# Substitutions in a minibinder directed at PilF

The target was the Tfp pilus assembly protein PilF of Mucilaginibacter lappiensis, or possibly one domain of it: MFNNDSTTNIQNIKNDVESGQYDYNKGTQQMNSRNFPEAEKHFLEALKYKDHLSKETYVNTLVNLGICCVNQEKPDQAKEYWQQAADLGDKDAANNLKVLNERLKHK

The starting design was a 64-residue minibinder: NFEERRRERAARRRELRREFRRKFAAAKSDGEREDAKFDYVMEIAILDRQESADIAQELLERLR

The binder's second helix lay across a largely helical site, where the target's hydrophobic Phe36, Ile67, Val70, Trp82, Val99 and Leu100 were flanked by charged residues, including Arg34, Asp92 and Arg103. All structures and outcomes here were computed, and none was tested by experiment.

Each mutant was made from the current lead, initially the starting design, and compared with it. Substituted positions always belong to the binder.

## Glu34 to Arg, Glu43 to Ile, Ala53 to Asp

This mutant was predicted to be much the weaker binder. No reliable pose emerged. Removing Glu43's salt bridge to the target's Arg34 may have hurt, but the substitutions could not be judged separately.

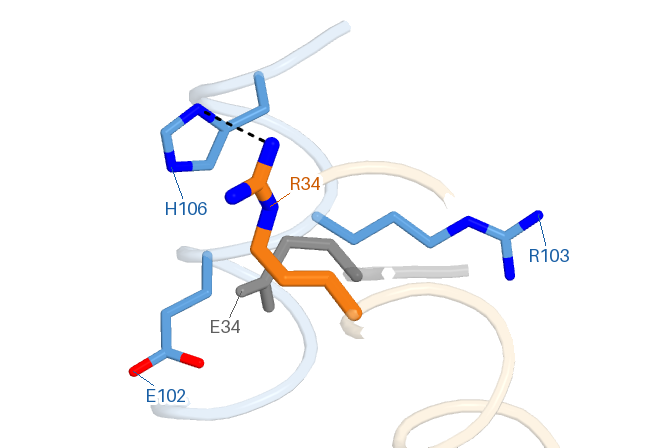
Glu34 to Arg near the target's Glu102, Arg103 and His106, with the old side chain gray, the new one orange and target residues blue. Throughout, dashed lines are the polar contacts of just the one model drawn; the description keeps to bonds found in a majority of the models.

## Ile46 to Ala

The computed effect on binding was unfavorable. Ile46 had rested against the target's Phe36 and Ile67, and the mutant could not be placed with confidence. Alanine was probably too short for this hydrophobic patch.

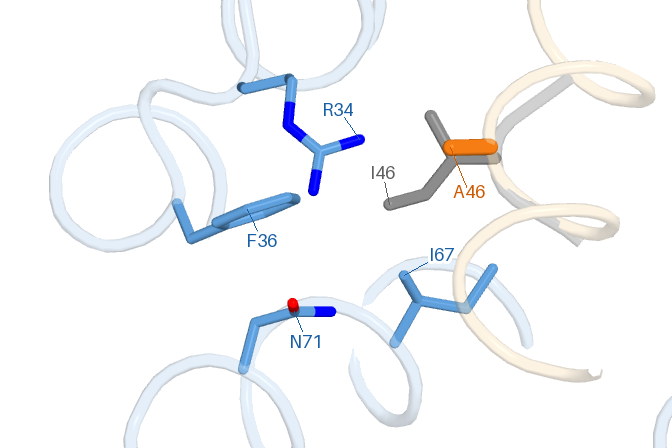
Ile46 to Ala, overlaid on the earlier pose, with the target's Phe36 and Ile67.

## Asp35 to Tyr, Lys37 to Trp, Gln50 to Leu

These substitutions were predicted to destabilize binding severely. Tyrosine could not reproduce Asp35's salt bridges to the target's Arg103 and Lys107, although without a dependable pose the cause remained uncertain.

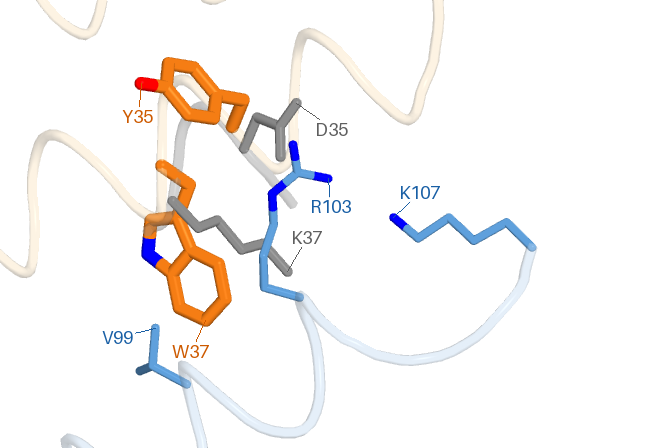
Asp35 to Tyr and Lys37 to Trp near the target's Val99, Arg103 and Lys107.

## Arg14 to Ala, Met42 to Ile

Introducing this pair gave tighter predicted binding, and the mutant became the current lead. Position 14 had no lasting target contact before or after. Ile42 kept methionine's contacts with the target's Val70 and Trp82 but not Asn96. A less flexible side chain may have suited that surface, though neither substitution was tested alone.

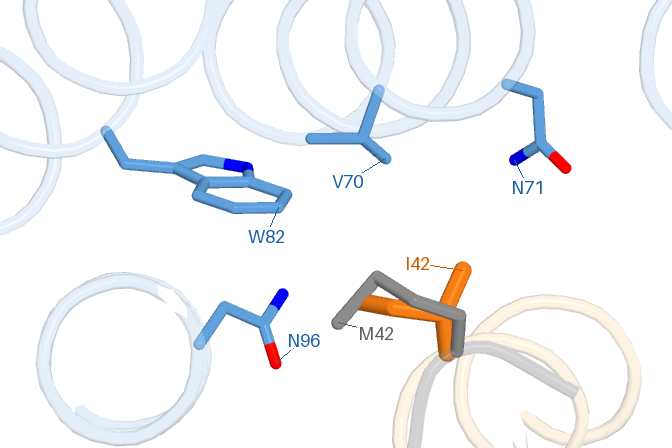
Met42 to Ile beside the target's Val70, Trp82 and Asn96.

## Ala45 to Asp

The mutant was predicted to bind about as strongly as the current lead, which was retained. Alanine had only grazed the target's Ile67 and Asn96. Aspartate hydrogen-bonded to Asn96 but approached the target's negative Asp92, so attraction and repulsion may have canceled.

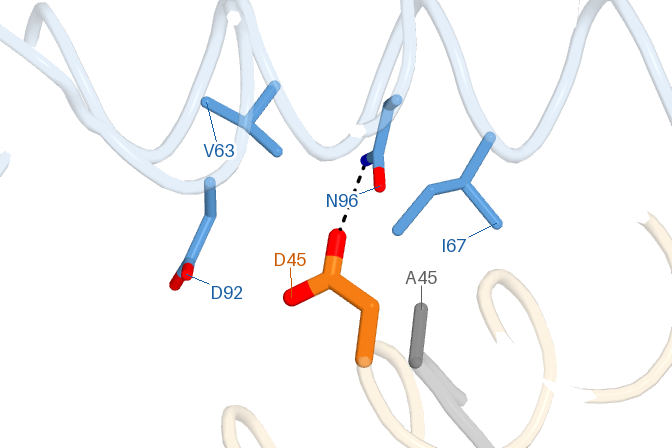
Ala45 to Asp with the target's Ile67, Asp92 and Asn96.

## Gln50 to Val

The predicted effect on binding was favorable, and this mutant became the current lead. Glutamine had hydrogen-bonded to the backbone of the target's Asn32. Valine instead packed against the target's Met31 and Asn32, while binder Ala53 settled onto the target's Thr28. Compact nonpolar packing was apparently worth more than the hydrogen bond.

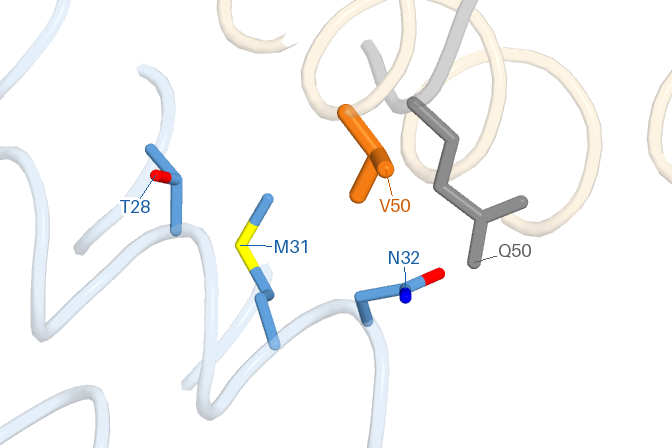
Gln50 to Val beside the target's Thr28, Met31 and Asn32.

## Ile42 to Met, Val50 to Gln, Glu51 to Asp

This combination was strongly destabilizing in the prediction. Met42 reached the target's Val70 and Asn96 as well as Trp82, and Gln50 regained hydrogen bonding to the target's Asn32 but lost Met31. Position 51 stayed off the interface. Additional contacts evidently did not guarantee a better design.

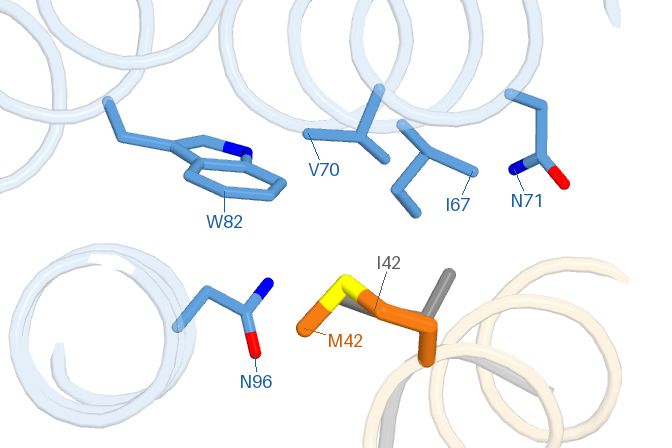
Ile42 to Met with the target's Val70, Trp82 and Asn96.

## Glu34 to Ser, Arg49 to Lys, Gln57 to Met

With these substitutions, predicted binding became much tighter, and the mutant took over as the current lead. Ser34 lay against the target's Glu102 without glutamate's like charge. Lys49 preserved arginine's hydrogen bond to the target's Asn60 and salt bridge to Asp92, while packing along Asn60, Val63 and Asn64. Met57 rested on the target's Asn25, which glutamine had only brushed, and binder Ile46 gained the target's Met31. Charge relief and better packing could both have contributed.

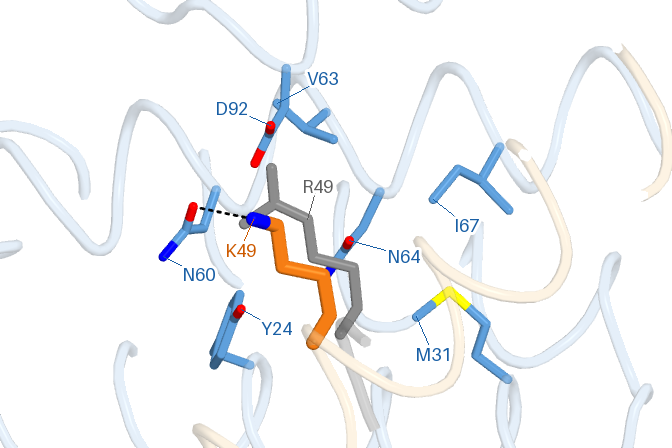
Arg49 to Lys among the target's Asn60, Val63, Asn64 and Asp92.

## Ile46 to Ser

This mutant was predicted to bind far more weakly. Isoleucine had packed against the target's Met31, Phe36 and Ile67, whereas serine only skimmed Met31 and Ile67. As with alanine, a small side chain seemed unable to cover the patch.

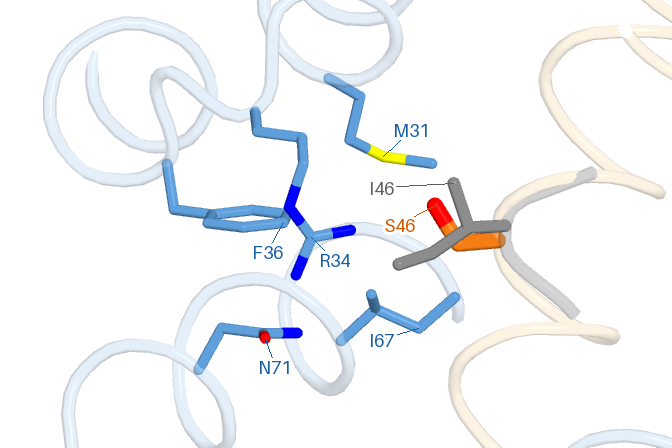
Ile46 to Ser beside the target's Met31, Phe36 and Ile67.

## Arg12 to Asn, Gly31 to Asn, Val50 to Gln

The computed effect on binding was highly unfavorable. Asn12 removed a positive charge near the target's Arg34, and binder Asn31 packed against the target's His106. However, with Gln50 again bonded to the target's Asn32 backbone, Ile46 lost the target's Met31 and Lys49 lost its Asn60. This fitted the earlier preference for valine without isolating it.

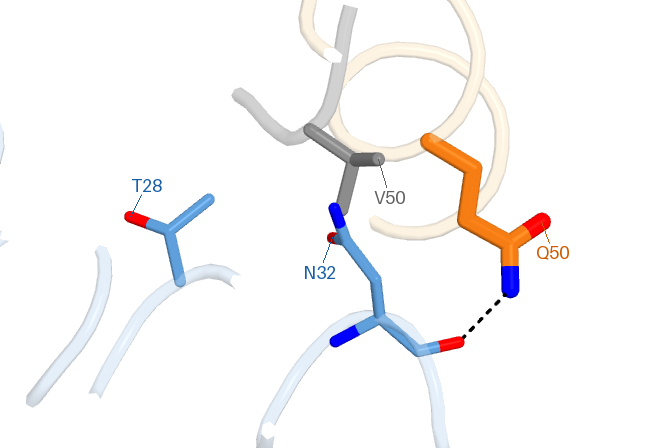
Val50 to Gln with the target's Thr28 and Asn32.

## Ile42 to Met, Ala53 to Gly

The pair was predicted to destabilize binding. Met42 added contact with the target's Asn96, while Gly53 gave up packing on the target's Thr28. Glycine also tends to weaken helices, but either substitution could have been responsible.

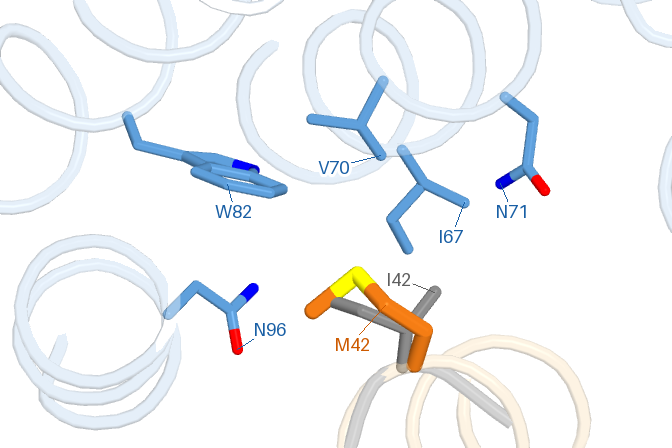
Ile42 to Met near the target's Trp82 and Asn96.

## Arg12 to Phe, Phe38 to Arg, Ala53 to Gly

Making these substitutions gave far looser predicted binding. No trustworthy pose was found. Phe38 had nestled among the target's Val70, Val99, Leu100 and Arg103, so a positive charge in that mostly nonpolar setting was a plausible culprit.

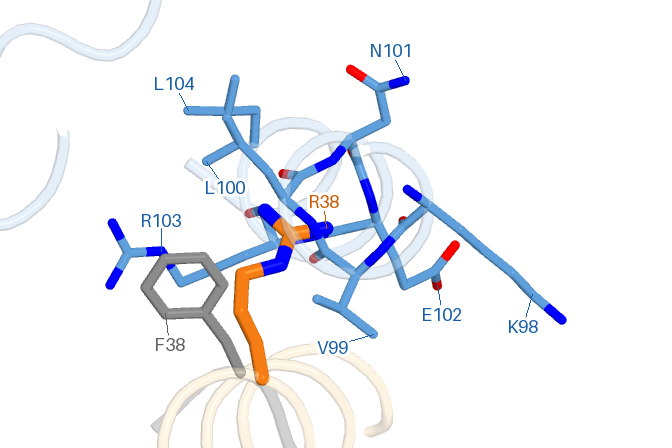
Phe38 to Arg, overlaid on the earlier pose, with the target's Val99, Leu100 and Arg103.

## Lys37 to Tyr

This mutant was predicted to be neither appreciably stronger nor weaker, and the current lead stood. Tyrosine lay against the target's Val99 as lysine had. Binder Lys49 lost its salt bridge to the target's Asp92 without evident cost.

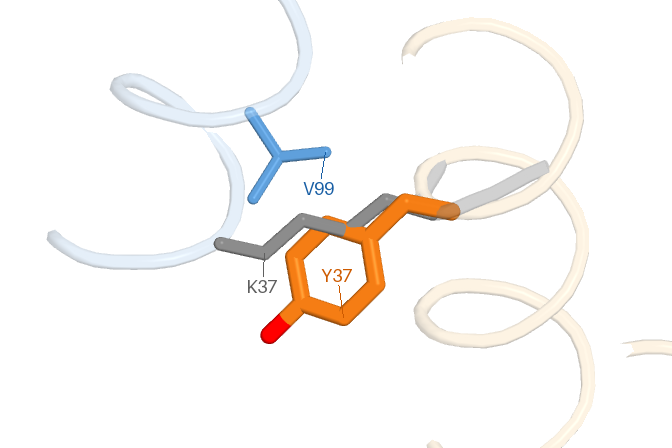
Lys37 to Tyr beside the target's Val99.

## Phe38 to Glu

The predicted effect on binding was very unfavorable. The binder adopted a different pose, in which Glu38 had no stable target contact. The nearby positive Arg103 of the target apparently could not compensate for the lost hydrophobic packing.

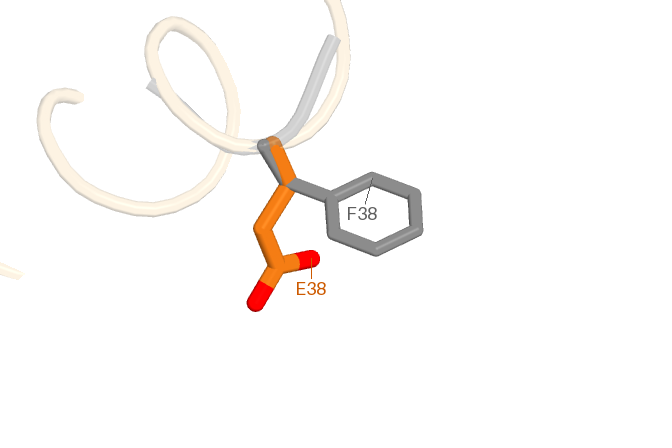
Phe38 to Glu, with the old binder overlaid on the new pose and no target residue near enough to draw.

## Met57 to Glu

The substitution was computed to be neutral for binding and was not kept. Glutamate replaced packing on the target's Asn25 with a hydrogen bond, suggesting that either chemistry served. Lys49's salt bridge to the target's Asp92 again disappeared.

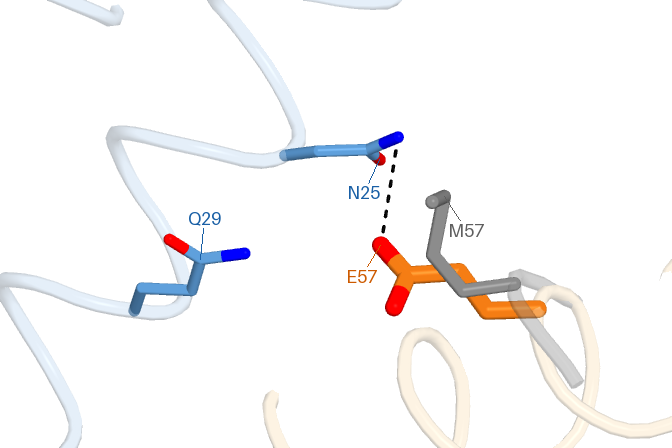
Met57 to Glu near the target's Asn25 and Gln29.

## Asp30 to Glu, Lys37 to Leu, Ala53 to Asp

Introducing these substitutions loosened predicted binding greatly. Position 30 still only brushed the target's His106, while Leu37 and Asp53 made just glancing contact with the target's Val99 and Thr28, respectively. Aspartate may have fitted poorly in alanine's place, but these modest changes did not fully explain the loss.

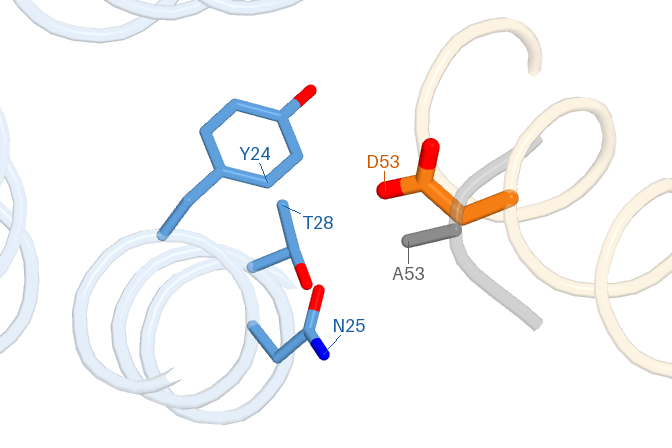
Ala53 to Asp with the target's Tyr24, Asn25 and Thr28.

## Gly31 to Leu, Glu43 to Arg, Ala53 to Glu

This mutant was predicted to be a far weaker binder. Its pose was uncertain. Arg43 would have faced the target's Arg34 with a like charge, and Glu53 might have crowded the target's Thr28, but neither effect was isolated.

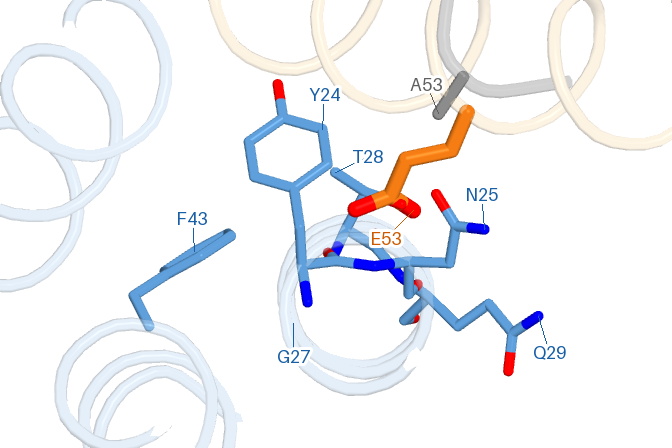
Ala53 to Glu, overlaid on the earlier pose, with the target's Tyr24, Asn25 and Thr28.

## Lys37 to His

The modelled effect on binding was neutral, leaving the current lead in place. Histidine made only light contact with the target's Val99, so close packing from this position seemed dispensable.

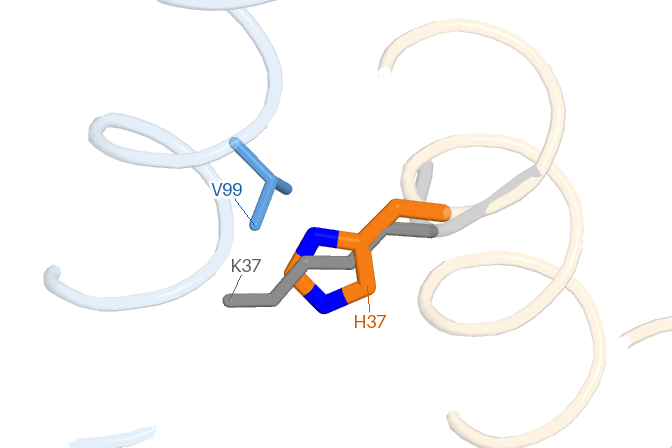
Lys37 to His beside the target's Val99.

## Phe38 to Leu, Ala45 to Leu, Ala53 to Gly

These substitutions were predicted to be strongly destabilizing for binding. Leu38 no longer reached the target's Val70, and Gly53 left its Thr28. Leu45 gained packing on the target's Val63, Ile67 and Asp92, but Lys49 lost the target's Val63 and Asn64, and Val41 lost its Val99. The larger residue at 45 may have displaced its neighbors.

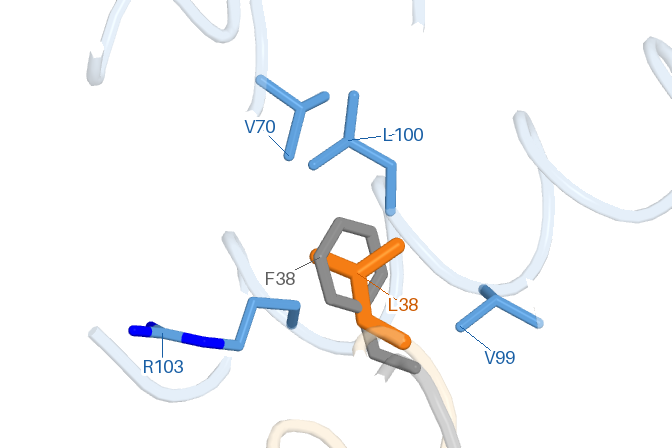
Phe38 to Leu among the target's Val70, Val99, Leu100 and Arg103.

## The final design and what the target wants

The best design carried Arg14 to Ala, Glu34 to Ser, Met42 to Ile, Arg49 to Lys, Gln50 to Val and Gln57 to Met. It was predicted to bind far better than the start, with a confidently modelled interface.

Its sequence was: NFEERRRERAARRAELRREFRRKFAAAKSDGERSDAKFDYVIEIAILDKVESADIAMELLERLR

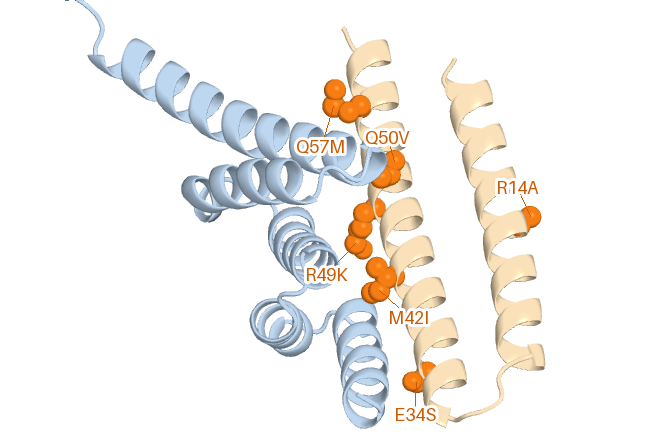
The final complex, with the target pale blue, the binder pale orange and side chains that differ from the start as orange spheres.

The predictions favored a hydrophobic stripe along the binder's second helix. Single substitutions gave the clearest support for Phe38 against the target's Val70, Val99 and Leu100, Ile46 against its Met31, Phe36 and Ile67, and compact Val50 against its Asn32. Val41, Ile42 and Ala53 extended the stripe over the target's Val99, Trp82 and Thr28.

Around it, the predictions favored uncharged Ser34 beside the target's Glu102, Lys49 along its Asn60 and Asn64, and acidic Asp35 and Glu43 facing its Lys107 and Arg34, although these positions were varied only in combinations. Position 37 tolerated tyrosine or histidine, 45 aspartate, and 57 glutamate.

The predictions argued against a charge at 38, a small side chain at 46 and glutamine at 50. Less conclusively, they disfavored methionine at 42 and glycine or an acidic residue at 53.